Q: The target is a DUF6299 family protein from Streptomycetaceae, possibly only one domain of it, and the binder is an 81-residue minibinder. How does the starting design sit?
Target sequence: MSLNSTGTVDSEAVVTLSGTYRCSGPSSYAVVNSSVGDRVAIGTSVICDGAEHVWVNHGRPNPGPLVRVGQAEVTTRLQRWETGSNGFPRIVTLAVDRKSVDLQAAAQ
Starting binder sequence: SRYRVRGVAFDAEGRPRPPLVPLRIRENDDGTLTIEFREEGSDDRVRVTVPASRKTAELPPNDIEPTGFSNPPAAVVVVIQ

Folding the sequences together gives this model.
């Protein structure tokens, strides 16, 4: 799993982050979960079929400090749902990438 | 509501947060449920929309609408009974 060192933020504080990932396992999907700083989460479900894919996290942080143009610390985790010991779902983290990302202004 | 729901939120490291208490369930015309939860022991809330026919829904951050949290959940699982 990788996190691109550039991303965008628009005038509505909608952030776009991207990278690549690969996973395989019992579940056919995983989650790519990005935090901007320690308080803002953006994440989507992705296919988990053993092939390399592009992931894109696109969203407005909610709630938390507004994200603005400039360098931001981004942590992105590739996570999979598994059945826990009591049959209840649990999350396993498969990969983590943390770096400073240059958030550039997005066109409207 | 004719539905019974259970919800659990998770932090970014995959640890369960305090249990979610259902406050309201709305049946939508498209066959989904909109469910508002409160995190036990706080005034923080999450609202989610899930298919009514799905027994278990595993929701990433973009499918979760948190209110009040200083550190919002990174995931929510909803079980519909």
């Amino acid at each position: 799993m990788s996190l691109n060192s550039t991303g965008t933020v628009d005038s509505e504080a909608v952030v776009t982050l991207s990278g690549t990932y690969r996973c395989s396992g019992p579940s056919s999907y995983a989650v790519v979960n990005s935090s901007v700083g320690d308080r803002v989460a953006i994440g989507t479900s992705v296919i988990c079929d053993g092939a390399e894919h592009v992931w894109v996290n696109h969203g407005r942080p909610n709630p938390g400090p507004l994200v603005r143009v400039g360098q931001a610390e981004v942590t992105t985790r590739l996570q999979r749902w598994e059945t826990g010991s009591n049959g209840f779902p649990r999350i396993v983290t498969l990969a983590v990438d943390r770096k400073s990302v240059d958030l550039q202004a997005a066109a409207q | 509501s004719r539905y019974r729901v259970r919800g659990v939120a998770f932090d970014a490291e995959g640890r369960p947060r305090p249990p979610l208490v259902p406050l309201r369930i709305r049946e939508n015309d498209d066959g989904t449920l909109t469910i508002e939860f409160r995190e036990e022991g706080s005034d923080d809330r999450v609202r989610v929309t899930v298919p009514a026919s799905r027994k278990t829904a595993e929701l990433p951050p973009n499918d979760i609408e948190p209110t009040g949290f200083s550190n919002p959940p990174a995931a929510v699982v909803v079980v519909i009974q």

A: It lies mainly against the target's strands. On one side, the binder's Arg6, Val8, Phe10, Glu58, Ala75, Val77 and Val79 cover a patch built around the target's Trp81 and Phe88. On the other, the binder's Pro60, Pro61 and Asn62 meet the target's Val31, Asn33 and the stretch from Ala41 to Thr44. Every structure and every binding outcome discussed here is computed, not measured.

Q: Start with the binder's loop residue Asn62. How would you describe the impact of tyrosine in place of Asn62 on binding?

A: Negative, most likely, and by a large margin; the current lead stays the starting design. Asn62's side chain hydrogen-bonds to the backbone of the target's Gly43 and His58, its backbone pairs with that of Gly43, and it packs against Gly43 and Thr44. The mutant has no reliable modelled placement, so its new contacts can't be read. Tyrosine's bulk, and the loss of the amide, probably suit this spot poorly.

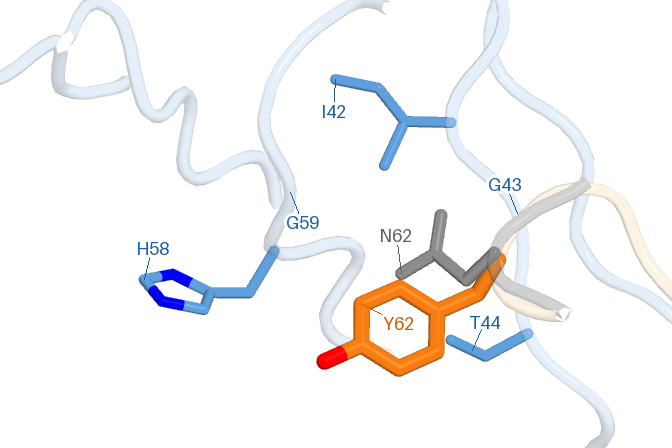
Tyrosine in place of the binder's Asn62, laid onto the earlier design's pose, near the target's Ile42, Gly43, Thr44, His58 and Gly59; the old side chain is gray, the new one orange and the target blue. In every panel, a dashed line is a polar contact in that particular model; the text goes by what most predictions agree on, which may be fewer bonds.

Q: Glutamine keeps the amide. Might the mutant with glutamine in place of Asn62 be expected to bind the target more poorly?

A: Yes, much poorer binding is expected, and the current lead is unchanged. Asn62's bonds to the target's Gly43 and His58 are again what is at stake, and again the model gives no trustworthy placement. Glutamine has the same amide on a longer side chain, so the likely inference is that length matters here as well as polarity.

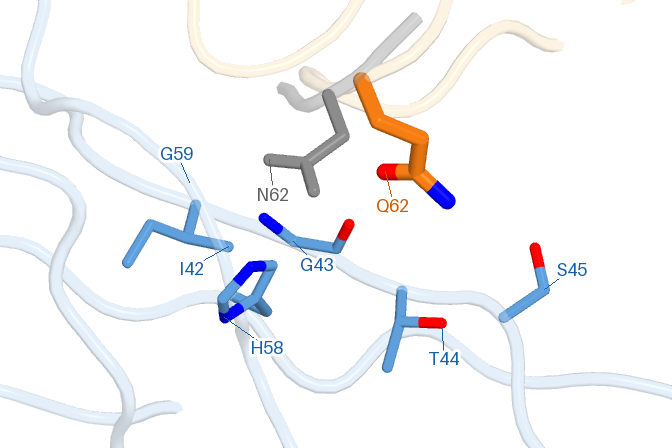
Glutamine in place of the binder's Asn62, with the target's Ile42, Gly43, Thr44, Ser45, His58 and Gly59.

Q: Next, a strand residue. Report the expected outcome of aspartate in place of Glu58 relative to the current lead.

A: Likely impaired, and severely, so the replacement is dropped. Glu58 hydrogen-bonds to the target's Tyr29 and packs on its Trp81. Aspartate is modelled keeping both and also touching Tyr29 more closely. Elsewhere, though, the binder's Asn62 loses its packing on Gly43 and Thr44, and its Val77 loses Phe88. The charge is the same, so the shorter side chain may be what unsettles the fit.

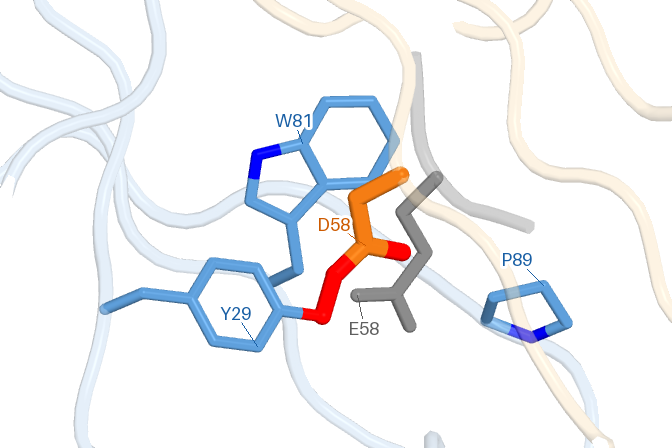
Aspartate in place of the binder's Glu58, with the target's Tyr29, Trp81 and Pro89.

Q: How would you describe the impact of proline in place of Val79, on the binder's last strand?

A: Negative, most likely, and large; the current lead stands. Val79 packs on the target's Phe88, while the mutant has no dependable predicted pose. Proline lacks the backbone hydrogen that strands use for pairing, so it may disturb the strand itself as well as the contact.

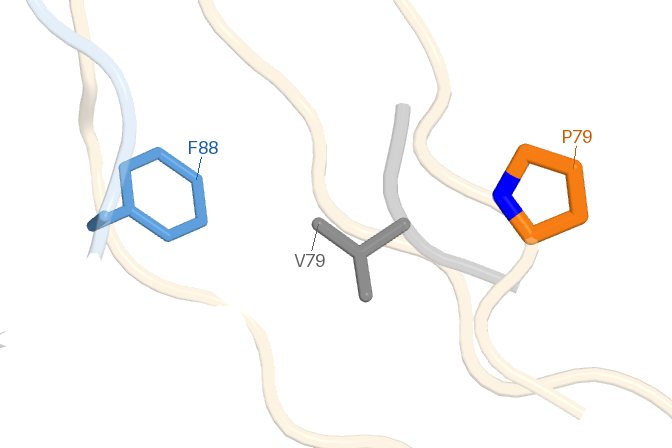
Proline in place of the binder's Val79, laid onto the earlier design's pose, with the target's Phe88.

Q: Back to Asn62. Might threonine in its place be expected to bind the target more poorly?

A: Yes, far poorer binding is expected, and the lead does not move. Asn62 bonds to the target's Gly43 and His58 through its side chain; threonine is small and polar, but no confident arrangement emerges for it. It carries a hydroxyl rather than an amide, which probably can't replace both of those bonds.

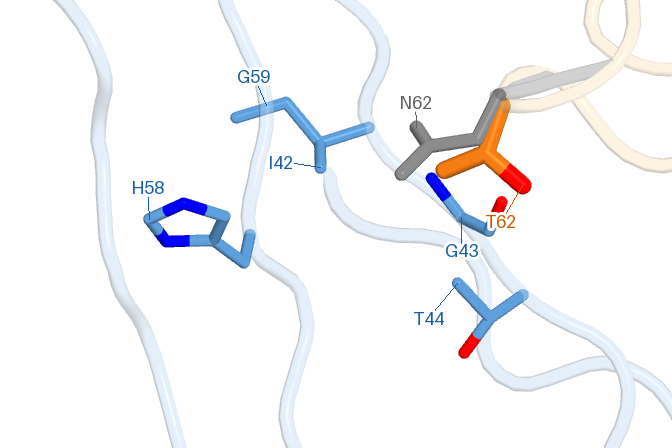
Threonine in place of the binder's Asn62, laid onto the earlier design's pose, with the target's Ile42, Gly43, Thr44, His58 and Gly59.

Q: And a purely greasy side chain there? Report the expected outcome of isoleucine in place of Asn62 relative to the current lead.

A: Likely impaired, again by a wide margin, so Asn62 stays. Isoleucine can't form side-chain hydrogen bonds, so those to the backbone of the target's Gly43 and His58 would have no substitute. The model finds no settled pose for this mutant either.

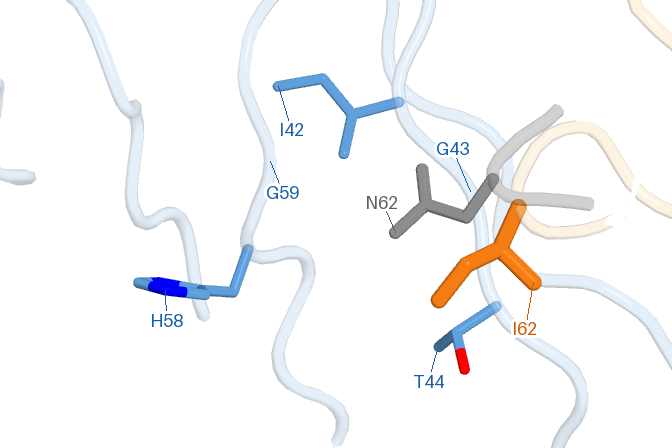
Isoleucine in place of the binder's Asn62, with the target's Ile42, Gly43, Thr44, His58 and Gly59.

Q: Move to the first strand. How would you describe the impact of valine in place of Arg6?

A: Negative, most likely, though less drastic than the losses so far; the current lead is kept. Arg6 lies against the target's Phe88, and valine only grazes that ring. The binder's Asn62 also loses its packing on Thr44. Valine is probably too short to cover Phe88 as the longer arginine does.

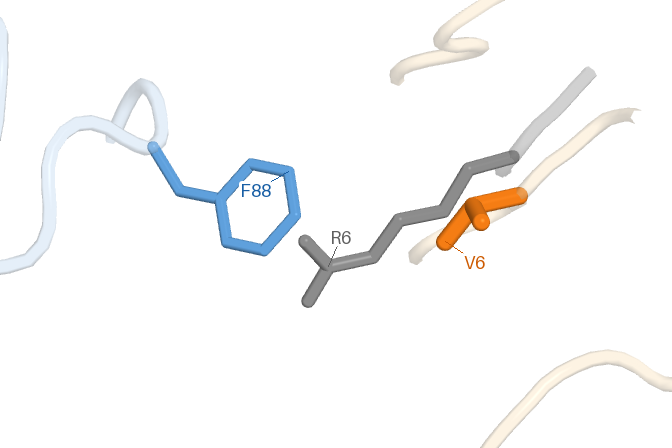
Valine in place of the binder's Arg6, with the target's Phe88.

Q: Might glutamine in place of Phe10, on the same strand, be expected to bind the target more poorly?

A: Yes, poorer binding is expected, and the replacement is not carried forward. Phe10 packs on the target's Trp81, Arg90 and Ile91. Glutamine keeps only Ile91, adding a hydrogen bond to that residue's backbone. The whole predicted pose shifts, with contacts gained and lost elsewhere. The new bond probably doesn't repay the lost aromatic surface.

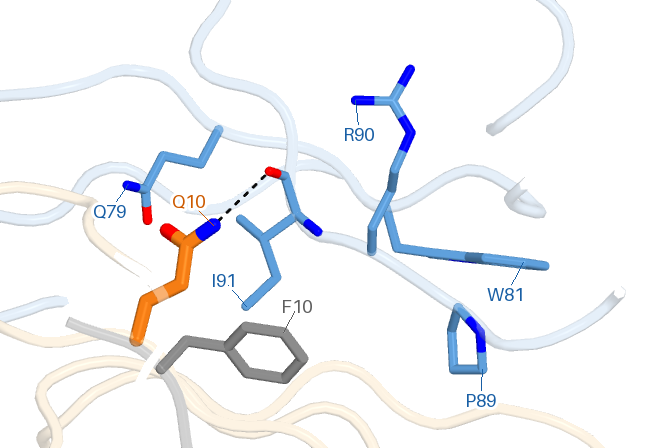
Glutamine in place of the binder's Phe10, with the target's Gln79, Trp81, Pro89, Arg90 and Ile91.

Q: Report the expected outcome of asparagine in place of Thr56 relative to the current lead.

A: Likely impaired, so Thr56 remains. Its contact with the target's Pro89 is faint to begin with, and asparagine shows no lasting contact at all. Further off, the binder's Val77 loses the target's Phe88, and its Asn62 loses Thr44. The direct contact is too slight to explain the result with confidence.

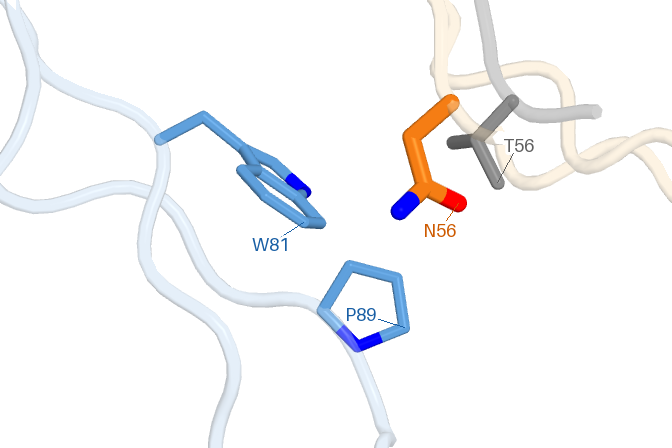
Asparagine in place of the binder's Thr56, with the target's Trp81 and Pro89.

Q: Now the loop proline beside Asn62. How would you describe the impact of methionine in place of Pro61?

A: Negative, most likely; the current lead holds. Pro61 packs on the target's Asn33, Ala41, Ile42 and Gly43. Methionine, though larger, only brushes Ala41, Gly43 and Asn62 of the target, and the binder's own Asn62 loses Thr44. A long, flexible side chain probably fits poorly here.

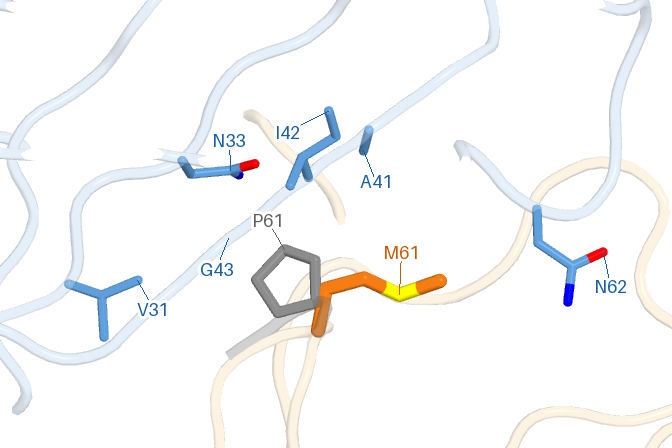
Methionine in place of the binder's Pro61, with the target's Val31, Asn33, Ala41, Ile42, Gly43 and Asn62.

Q: Might arginine in place of Glu65, which reverses a charge, be expected to bind the target more poorly?

A: No; binding should be similar, by prediction, and with no gain the current lead stays. Glu65 only skims the target's Asn62, and arginine finds no stable partner. Two contacts elsewhere disappear: the binder's Phe10 with Arg90, and its Val79 with Phe88. Position 65 probably sits too far out for its charge to matter much.

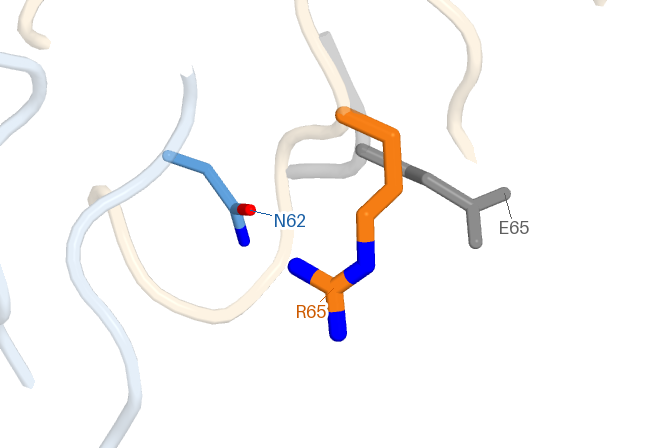
Arginine in place of the binder's Glu65, with the target's Asn62.

Q: Return to Pro61. Report the expected outcome of alanine in its place relative to the current lead.

A: Likely improved, and this mutant becomes the current lead. Alanine touches less than Pro61 did, keeping the target's Ala41 and Ile42 but not Asn33 or Gly43. The neighbouring Pro60 of the binder picks up Gly43, while its Asn62 loses Thr44. A small side chain may let the loop settle more easily, although the contact list alone doesn't prove it.

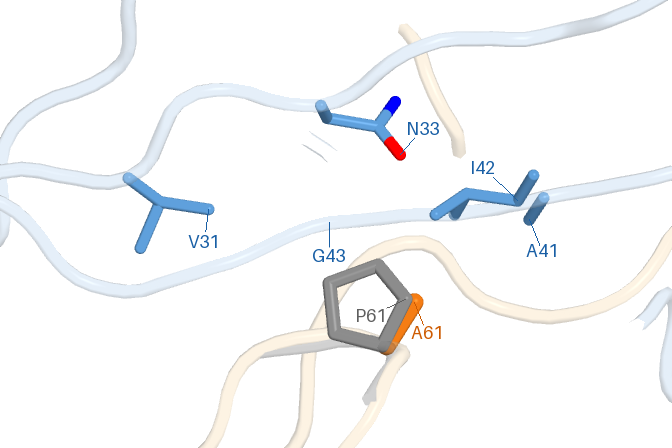
Alanine in place of the binder's Pro61, with the target's Val31, Asn33, Ala41, Ile42 and Gly43.

Q: With Ala61 in place, how would you describe the impact of isoleucine in place of Val77, on the last strand?

A: Negative, most likely, and large; the lead with Ala61 is retained. Val77 packs on the target's Trp81, Phe88 and Pro89, and isoleucine loses Phe88. The binder's Val79 loses Phe88 too, despite new hydrogen bonds elsewhere, including one from its Arg54 to Tyr29. The extra bulk probably crowds this surface.

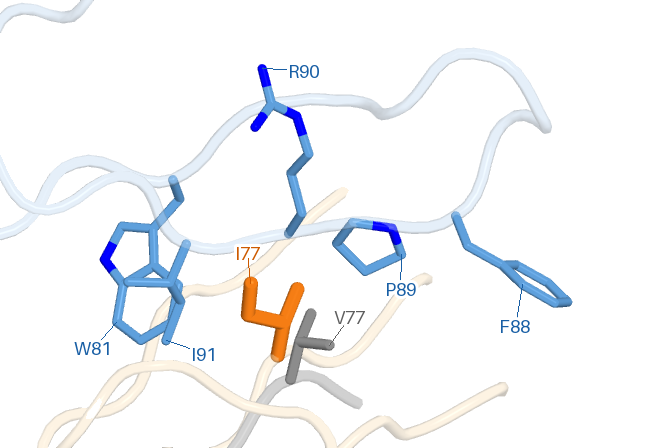
Isoleucine in place of the binder's Val77, with the target's Trp81, Phe88, Pro89, Arg90 and Ile91.

Q: Might tyrosine in place of Glu13, in a loop, be expected to bind the target more poorly?

A: Yes, poorer binding is expected, so Glu13 stays. In the current lead its backbone hydrogen-bonds to the target's Thr93. Tyrosine instead packs on Arg77, and the backbone bond is gone. The new aromatic contact apparently doesn't make up for that.

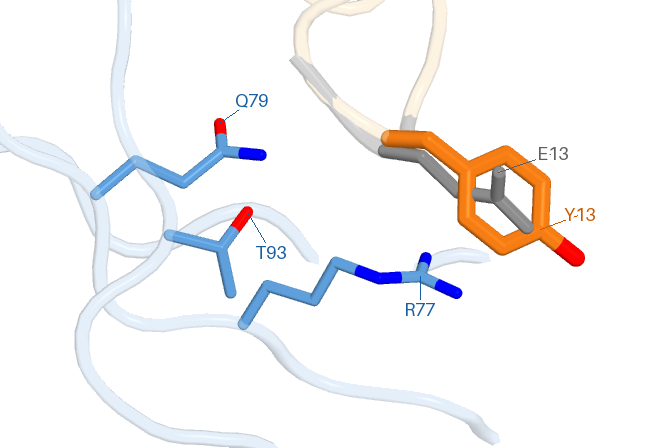
Tyrosine in place of the binder's Glu13, with the target's Arg77, Gln79 and Thr93.

Q: Back to Val77. Report the expected outcome of alanine in its place relative to the current lead.

A: Likely improved, and the new lead carries both Ala61 and Ala77. Alanine still packs on the target's Trp81, Phe88 and Pro89, just as valine does, and the binder's Glu58 gains contact with Pro89. A smaller side chain probably relieves crowding while keeping the greasy contact.

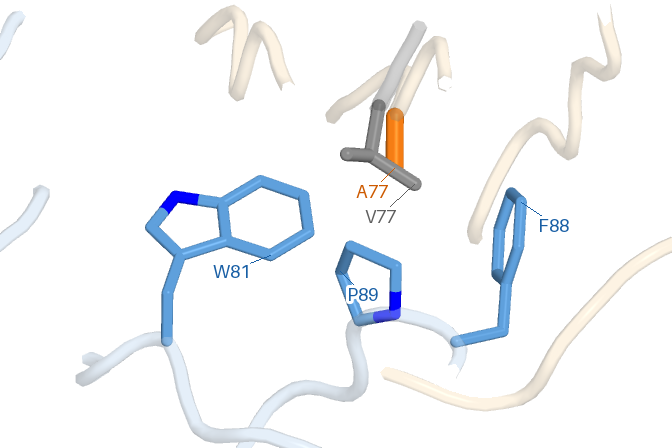
Alanine in place of the binder's Val77, with the target's Trp81, Phe88 and Pro89.

Q: How would you describe the impact of isoleucine in place of Phe69, a loop residue?

A: Negative, most likely; the current lead is unchanged. Phe69 has only a marginal contact with the target's Pro63, and isoleucine packs on it more fully. The contacts therefore don't explain the loss.

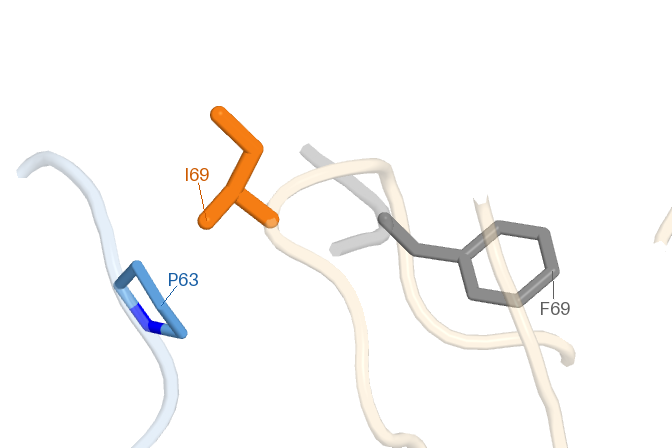
Isoleucine in place of the binder's Phe69, with the old binder laid onto the new pose and the target's Pro63.

Q: Might methionine in place of Phe69 be expected to bind the target more poorly?

A: Yes, poorer binding is expected, and Phe69 is kept. Methionine touches the target's Pro63 as lightly as phenylalanine did. The binder's Pro72 loses Val40, but that is thin evidence for a cause.

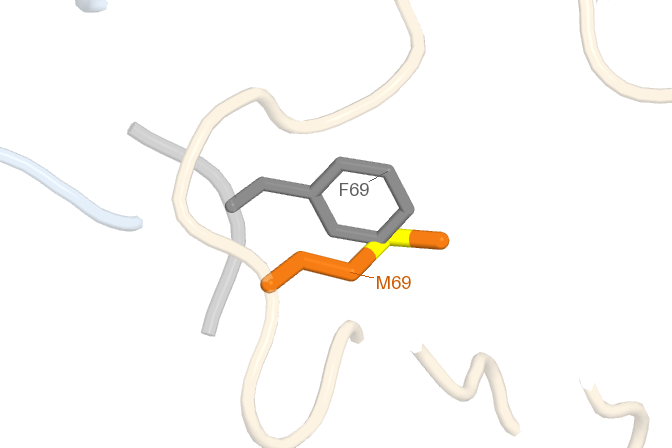
Methionine in place of the binder's Phe69, with no target residue close enough to be drawn.

Q: Report the expected outcome of tyrosine in place of Phe10 relative to the current lead.

A: Likely comparable, so the replacement is not adopted. Tyrosine keeps the target's Trp81 and Ile91, loses Arg90, and gains a side-chain hydrogen bond to the backbone of Pro89. The preserved aromatic ring probably accounts for the tolerance, with the gain and losses roughly cancelling.

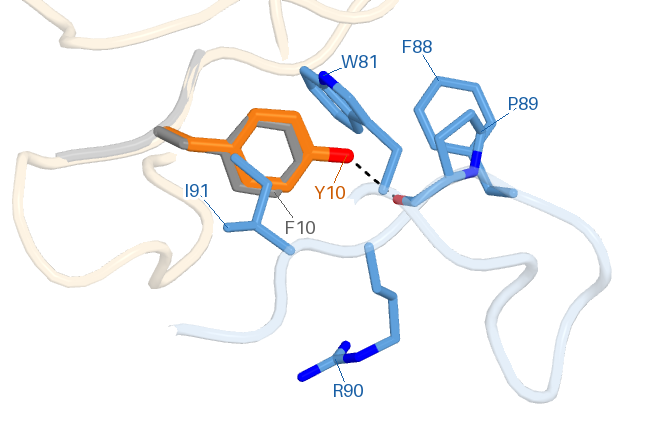
Tyrosine in place of the binder's Phe10, with the target's Trp81, Phe88, Pro89, Arg90 and Ile91.

Q: How would you describe the impact of tyrosine in place of Pro60, next to the loop?

A: Negative, most likely, and large; the current lead survives. Pro60 packs on the target's Val31, Gly43 and Thr44. Tyrosine keeps Val31 and gains Trp81, with hydrogen bonds to Ser45 and Trp81. Yet the binder's Asn62 loses its backbone pairing with Gly43, and its Ala61 loses Ile42. The larger side chain probably disturbs the neighbouring loop.

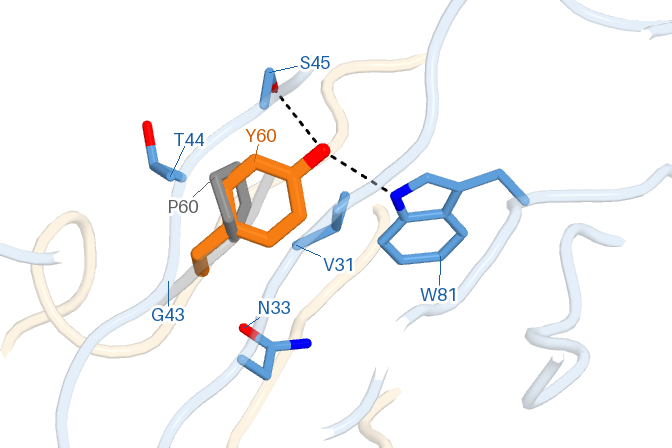
Tyrosine in place of the binder's Pro60, with the target's Val31, Asn33, Gly43, Thr44, Ser45 and Trp81.

Q: Which design comes out best overall?

A: The one with alanine in place of both Pro61 and Val77. It is predicted to be far better than the starting design, with a confidently modelled interface.
Final binder sequence: SRYRVRGVAFDAEGRPRPPLVPLRIRENDDGTLTIEFREEGSDDRVRVTVPASRKTAELPANDIEPTGFSNPPAAVAVVIQ

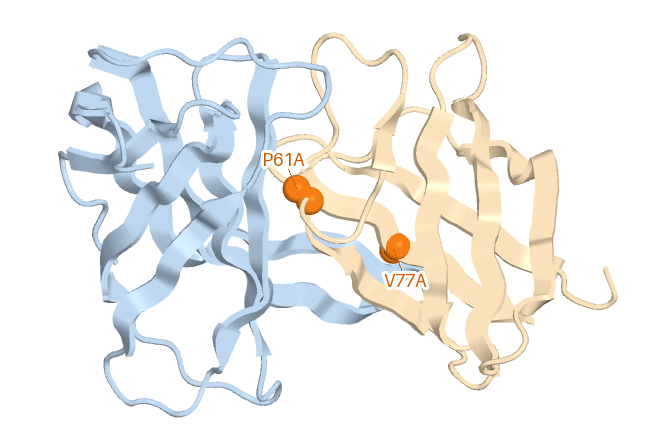
The whole final complex, with the target pale blue, the binder pale orange and the side chains that differ from the start shown as orange spheres.

Q: So what does this target want from a binder?

A: The predictions favor two well-fitted regions. At the target's Gly43 and His58, keep asparagine at binder position 62: tyrosine, glutamine, threonine and isoleucine all look much worse. Beside it, favor small alanine at 61 over proline or methionine, and keep Pro60 rather than bulky tyrosine.

Around the target's Trp81, Phe88 and Pro89, favor an aromatic at 10, where phenylalanine and tyrosine look equivalent and glutamine worse. Keep long Arg6 over Phe88, Glu58 rather than the shorter aspartate, and alanine at 77, since valine looks weaker and isoleucine weaker still. Avoid proline at 79.

Thr56, Glu13 and Phe69 are also best left alone against the replacements tried, though the reasons at 56 and 69 are unclear. Position 65 looks tolerant of arginine. The broader lesson is that more contact isn't automatically better: both improvements come from smaller side chains, while several mutants that gain contacts are still predicted to bind less well.